Student: A phenylalanine in one of the target's loops has several binder side chains gathered around it. The target is a DUF3052 domain-containing protein from Pseudomonadota, and the design is a 79-residue minibinder.

Target: MNEKTVADKMFLRTAKSMLVLNGQVNPNVAAQMPAEIVKEGDGPFDVILMFCMHRKDLEHYFDIAKRKLGEKGSLWIAYLKQTASKATDINRDSINAYAKENGITGVAMISIDGDWSALRLKRIEI

Starting binder: MSLEERIERLVDLAFDIVFEAVEQGAVDVDAYYIPGHGIMIELTPEDVAELRSYDPSRPETREQIRAFLRRRIRAVLAQ

Backbone model:
């Protein structure tokens, strides 16, 4: 039986490089990322996945992601569903608003697992 | 600008994201955002099934996606 993985939902088939930030907060999902494209370094990366439990995670890792994201790359910000926990100071809308102030806007949303969702974001083109 | 002109502009903004999803078979999303407008298009299971039914190799698929978006955006703006 084959089920779609999180990676299948994330458009990774054409990605050549991927960065995972703060993956330790969800190691099961982080381990599903295709090892052959997960890399370290300065980028630019085709895909960045960052896990955020709180506003401080968002602000810290977004600065890193913004510097390293390729011009046409996808940023995935994973956040806790309201039903999953007391992730009370960020949500889908506040994440999108924060990113838009920095030139990166949400384009889609997926469910990752029972506790986590992810927002797909891309650089705003003029 | 007329309502129809506004709808077509919003379709244009969302088209590439949805077409990419159809091409990759990655249509199982909860929602799309229209870039730069804060408008959210939530998908029902029926919407996901409709997108999954499109064949990205066929020439009519682009207009199928545009018609899908036009219908969904009209519904959102009517609320």
């Amino acid at each position: 039986m084959n089920e779609k993985t999180v990676a299948d939902k994330m458009f990774l088939r054409t990605a050549k490089s991927m960065l995972v930030l703060n993956g330790q907060v969800n190691p099961n999902v982080a381990a599903q990322m295709p090892a052959e494209i997960v890399k370290e370094g300065d980028g630019p990366f085709d895909v960045i996945l960052m896990f955020c439990m709180h506003r401080k995670d968002l602000e810290h890792y977004f600065d890193i992601a913004k510097r390293k994201l390729g011009e046409k790359g996808s940023l995935w910000i994973a956040y806790l569903k309201q039903t999953a926990s007391k992730a009370t100071d960020i949500n889908r809308d506040s994440i999108n608003a924060y990113a838009k102030e920095n030139g990166i806007t949400g384009v889609a949303m997926i469910s990752i697992d029972g506790d986590w969702s992810a927002l797909r974001l891309k650089r705003i083109e003029i | 600008m007329s309502l129809e002109e506004r709808i077509e502009r919003l379709v244009d903004l969302a088209f590439d994201i949805v077409f990419e999803a159809v091409e990759q078979g990655a249509v199982d999303v909860d929602a799309y955002y229209i870039p730069g407008h804060g408008i959210m298009i939530e998908l029902t299971p029926e919407d996901v099934a409709e997108l999954r039914s499109y064949d990205p190799s066929r020439p009519e698929t682009r207009e199928q996606i545009r018609a899908f978006l036009r219908r969904r955006i009209r519904a959102v703006l009517a609320q």

How do they meet?

Tutor: That residue is target F11, which meets the end of the binder's first helix. The binder's first strand also pairs with a target strand through backbone hydrogen bonds to target V107 and M109. All structures and binding effects here are computed, not measured. Each mutant carries swaps in the binder and is compared with the template, the best design so far.

Student: Is predicted binding lower or higher after E to P at position 20, D to M at 28 and Y to T at 33? E20 touches target F11 and salt-bridges to R120, D28 grazes target K9 and I110, and Y33 lies against target R92, G106, V107 and L119.

Tutor: Much lower, and no reliable complex emerges. Proline cannot keep the salt bridge and may distort the helix, but any of the swaps could contribute.

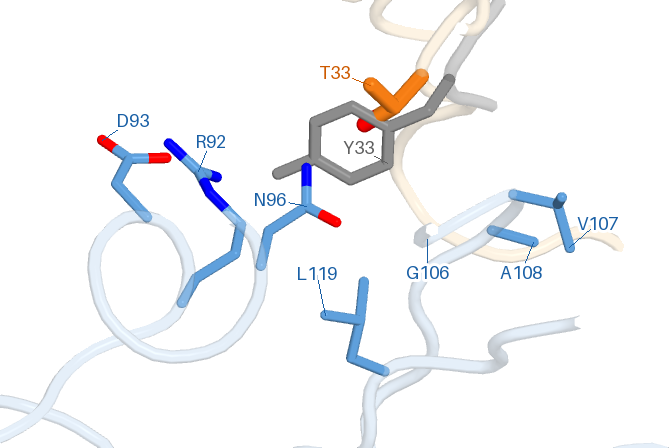
Y to T at position 33, overlaid on the template's pose near target R92, V107 and L119, with the old side chain gray, the new one orange and target residues blue. The close-ups each come from a single predicted structure, whose polar contacts are dashed; the text counts only contacts that most of the models share.

Student: Suppose the template acquires I to T at position 17, where the first helix rests on target V107. Which way would binding move?

Tutor: Upward, the prediction says, so this becomes the template. T17 still touches target V107, while binder D28 gains a salt bridge to target K9 and binder V29 leaves target I110. A smaller, more polar side chain may let the helix settle differently.

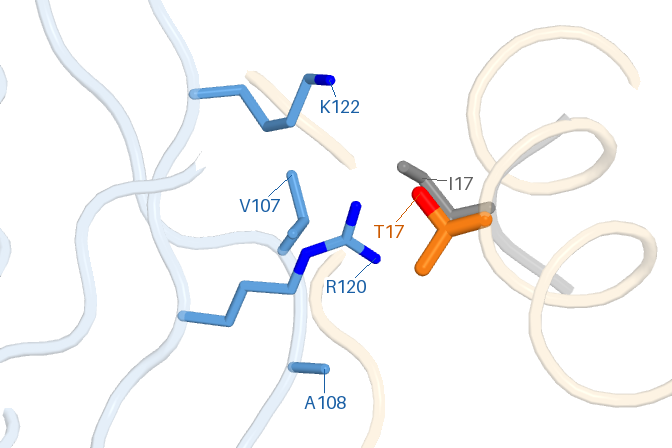
I to T at position 17, beside target V107, A108 and R120.

Student: Would a mutant with E to Q at position 20, Q to R at 24 and Y to W at 32 bind less well? E20 pairs with target R120, Q24 touches target F11 and R13, and Y32 rests on target A108.

Tutor: Yes, far less well in the model, which finds no dependable placement. Removing a negative charge and adding a positive one near two target arginines is a plausible cause, though the bulkier tryptophan may matter too.

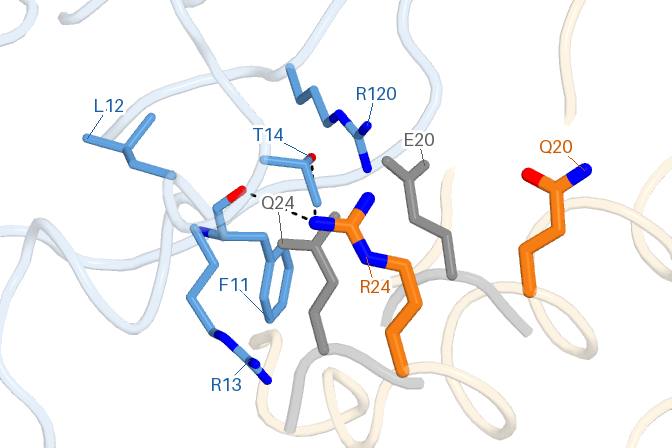
Q to R at position 24 and E to Q at 20, near target F11, R13 and R120.

Student: How is recognition altered by Q to H at position 24, Y to F at 33 and R to E at 52? Q24 hydrogen-bonds to the backbone of target R13, and Y33 to target R92. R52, in the second helix, has no steady partner.

Tutor: Predicted recognition worsens. H24 touches target F11 and T14, and F33 adds target A108 and M109, but both those hydrogen bonds disappear. Their loss may outweigh the extra packing, although no swap is isolated.

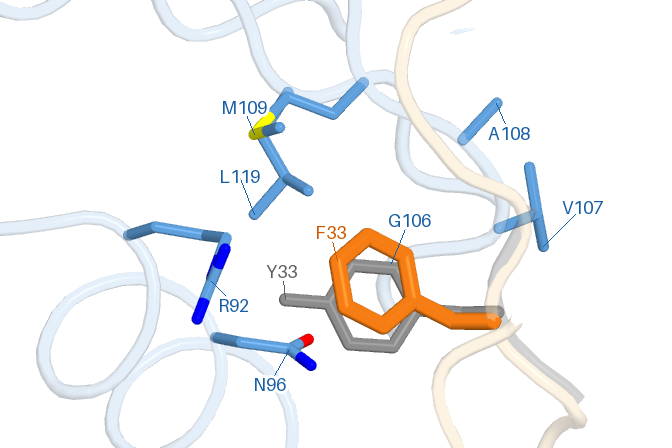
Y to F at position 33, among target R92, V107, M109 and L119.

Student: Is binding lower or higher after A to G at position 31, Y to L at 33 and M to V at 40? A31 pairs its backbone with target M109, while Y33 and, from the second strand, M40 lean on target R92.

Tutor: Higher, as computed, and all three swaps enter the template. G31 keeps the backbone bond. L33 gives up target R92 but adds A108 and M109, and V40 touches target R92 and M109. Binder V29 regains target I110, while binder D28 loses its salt bridge. The smaller side chains may fit better together around target M109, but none earns the credit alone.

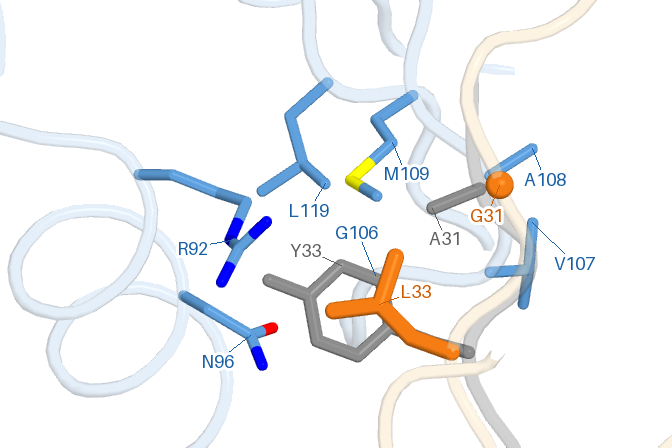
Y to L at position 33 and A to G at 31, facing target V107, A108, M109 and L119.

Student: If the template takes A to L at position 14, a first-helix site with no lasting target contact, where does binding go?

Tutor: Downward, by the prediction. L14 makes no steady contact either, so the interface offers no explanation. The larger side chain might crowd the binder's own fold.

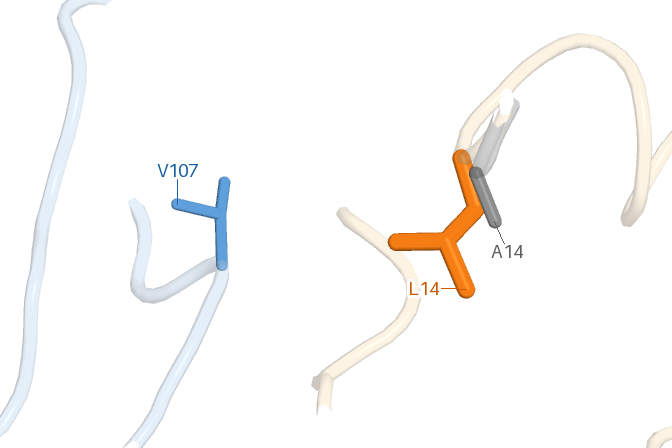
A to L at position 14, with target V107.

Student: Would P to H at position 35 bind less well than the template? This loop proline just brushes target T105 and V107.

Tutor: Yes, it is expected to bind less well, even though H35 settles against target T105 and I124. Proline restricts the backbone, and the loop shape it sets may be worth more than added contact.

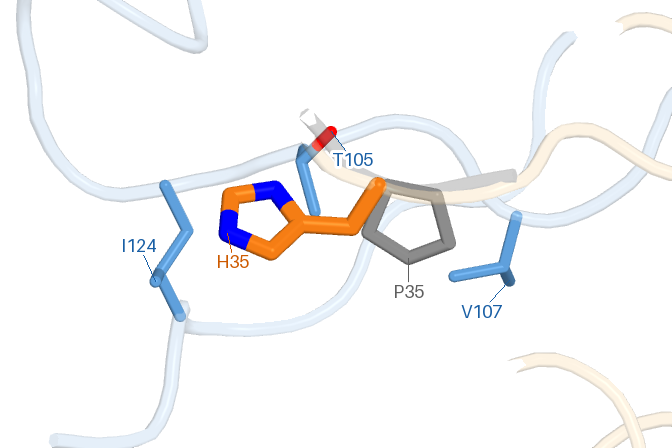
P to H at position 35, near target T105, V107 and I124.

Student: What happens to recognition with Q to S at position 24, D to R at 30 and Y to R at 32? Q24 touches target F11 and Y32 target A108. D30 lies along target M109 and I110 and hydrogen-bonds to the backbone of target S111.

Tutor: Modelled recognition worsens sharply, leaving no trustworthy arrangement to inspect. Two arginines on the pairing strand probably suit this already positive site poorly, and serine may cover less of target F11.

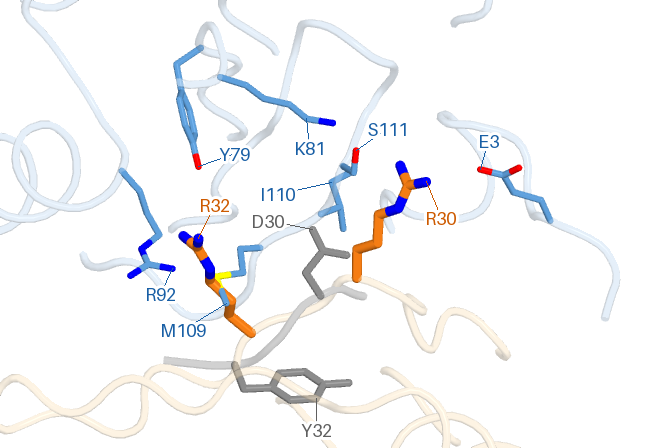
D to R at position 30 and Y to R at 32, overlaid on the template's pose near target K81, R92, M109 and S111.

Student: Is binding lower or higher after R to E at position 52 and Y to L at 54? Neither the helical R52 nor the loop residue Y54 holds a target contact.

Tutor: Lower, in the prediction. E52 only skims target K4, and L54 has no steady partner. The contacts don't account for the drop, which may arise within the binder.

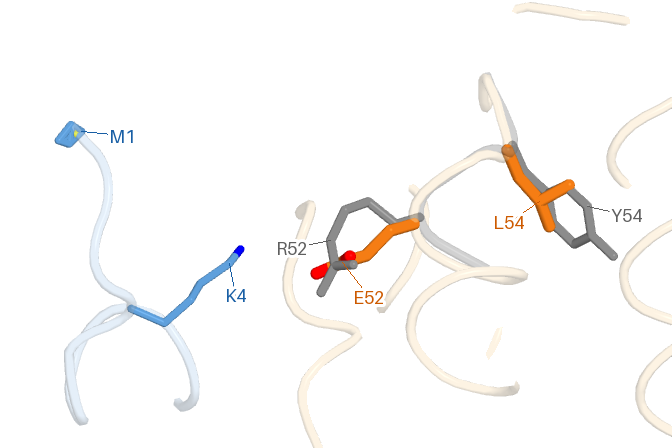
R to E at position 52 and Y to L at 54, with target M1 and K4.

Student: Imagine P to T at position 35, replacing the proline that lightly meets target T105 and V107. Which direction would binding move?

Tutor: Steeply downward, the model suggests, with no convincing docked structure. As with histidine, the loop may lose a shape that proline supports.

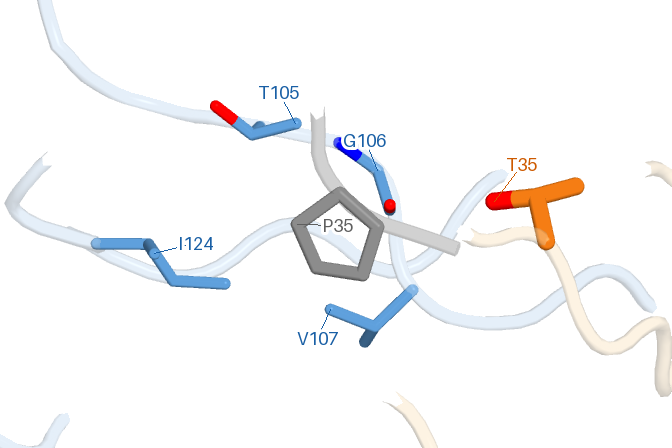
P to T at position 35, overlaid on the template's pose beside target T105, G106 and V107.

Student: Would A to D at position 21 with P to E at 35 bind less well? A21 sits against target F11, and P35 at the edge of target T105 and V107.

Tutor: Yes, far less well, as predicted. D21 forms a salt bridge to target R120, but binder E20 loses its own, and position 21 no longer packs against target F11. E35 touches target T105, while binder L33 loses target G106. The new bridge seems merely to replace the old, at the cost of nonpolar contact and alongside a disturbed loop.

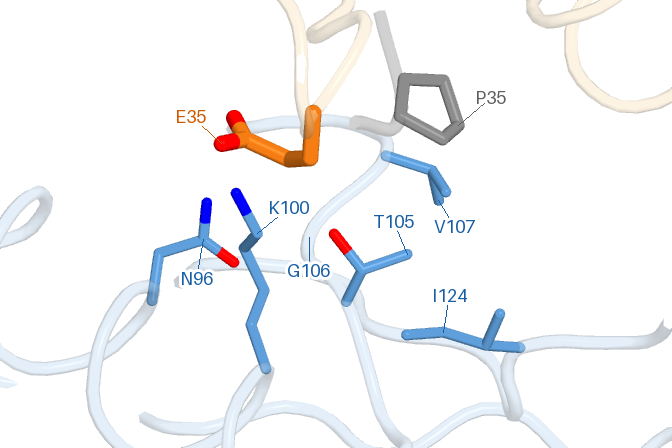
P to E at position 35, near target K100, T105 and V107.

Student: How do L to Y at position 10, in the first helix, and V to T at 27, in the following loop, alter recognition? Neither old residue steadily touches the target.

Tutor: Computed recognition improves, and both swaps join the template. Y10 and T27 also lack steady target contacts, so the gain is unexplained at the interface. An effect on the binder's own shape is possible.

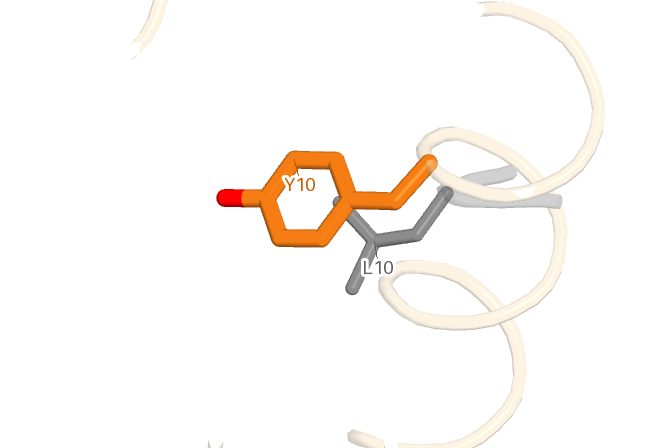
L to Y at position 10, with no target residue close enough to draw.

Student: Is binding lower or higher after E to D at position 20 and L to H at 33? E20 meets target F11 and R120, and L33 covers target G106 through M109, plus L119.

Tutor: Predicted binding is lower. D20 keeps both partners, while H33 loses target M109. A polar ring may suit that nonpolar patch less well, or the shorter acid may make a poorer salt bridge.

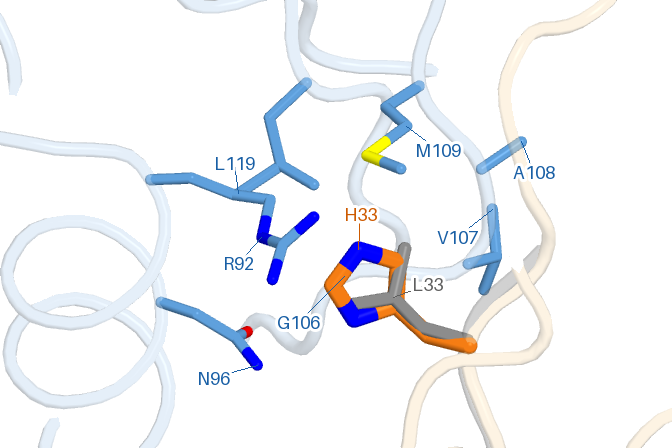
L to H at position 33, among target V107, A108, M109 and L119.

Student: Say the template acquires only E to W at position 20, replacing the acid that touches target F11 and pairs with R120. Where would binding go?

Tutor: Downward, according to the model. W20 hardly reaches target R120, and neither it nor binder A21 packs against target F11. A large ring apparently cannot replace the salt bridge, and may push the helix away.

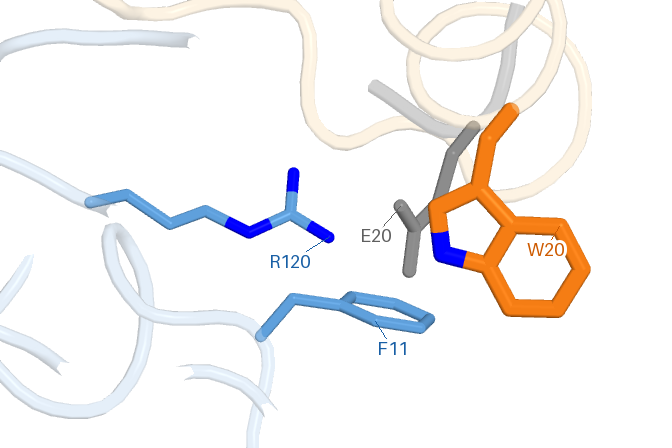
E to W at position 20, beside target F11 and R120.

Student: Would P to E at position 35, by itself, bind less well? In this template, P35 rests against target V107.

Tutor: Yes, the expected loss is large. E35 touches target T105 instead. So this swap is harmful even without D21, which again suggests that the loop depends on proline.

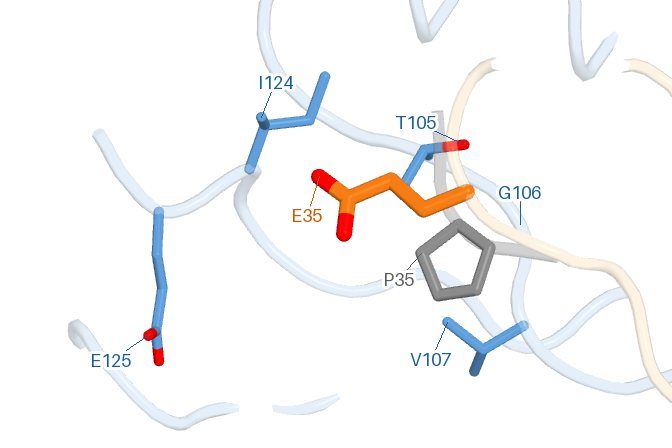
P to E at position 35, near target T105, V107, I124 and E125.

Student: How does recognition respond to E to R at position 20, Y to R at 32 and E to L at 42? E20 pairs with target R120, Y32 touches target A108, and E42, on the second strand, grazes target R92 and M109.

Tutor: It worsens greatly in the prediction, and the binder's placement becomes uncertain. Each swap makes the binder more positive, so repulsion from the target's arginines is a reasonable guess.

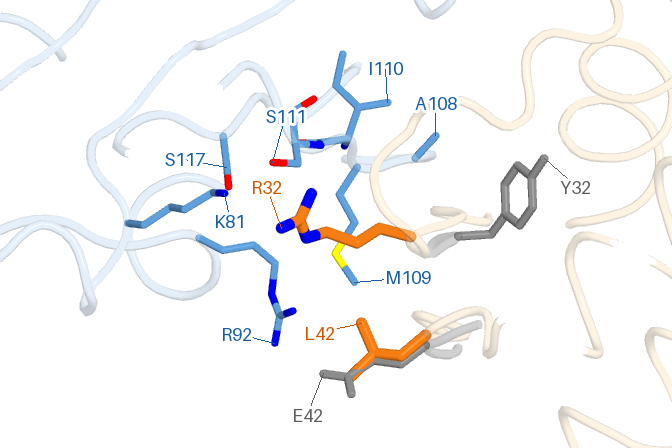
E to L at position 42 and Y to R at 32, overlaid on the template's pose near target R92, A108 and M109.

Student: Is binding lower or higher after E to R at position 20 and P to V at 35? E20 meets target F11 and R120, and P35 meets target V107.

Tutor: Far lower, as modelled, with no credible bound structure. Arginine would put like charge beside target R120, and valine lacks proline's ring. Either could be responsible.

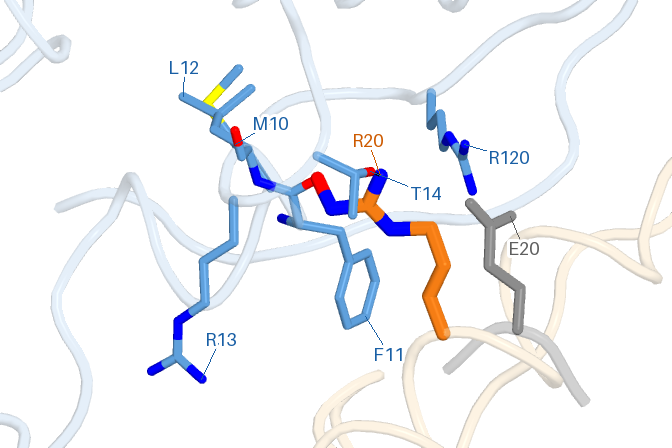
E to R at position 20, near target F11, R13 and R120.

Student: Which design comes out best overall?

Tutor: The template carrying Y10, T17, T27, G31, L33 and V40. It is predicted to bind far better than the starting design, with a confidently modelled interface.

Final binder: MSLEERIERYVDLAFDTVFEAVEQGATDVDGYLIPGHGIVIELTPEDVAELRSYDPSRPETREQIRAFLRRRIRAVLAQ

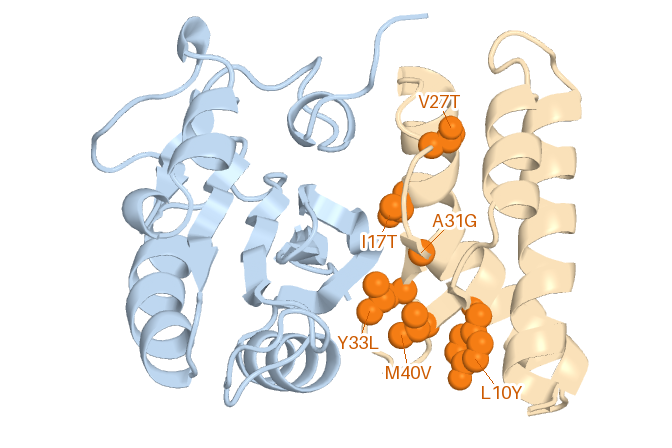
The whole final complex, with the target pale blue, the binder pale orange and side chains that differ from the start as orange spheres.

Student: What does this target want from a binder?

Tutor: The predictions favor surrounding target F11 with binder E20, A21, Q24 and A26. That means a glutamate at 20 to reach target R120, a small nonpolar residue at 21, and probably a glutamine at 24 beside target R13. At 17, threonine is preferred to isoleucine against target V107.

They also favor backbone pairing between binder positions 30 to 33 and target V107 to M109, with D30 and Y32 retained. Leucine at 33 covers the nonpolar patch that includes target L119, though its benefit appears only together with G31 and V40. Proline at 35 beats every replacement tried, and Y10 and T27 help as a pair without steady target contact.

They disfavor extra bulk at binder positions 14 and 20 and, judging from combined swaps, an acid at 21, a polar side chain at 33, or added positive charge facing this arginine- and lysine-rich site.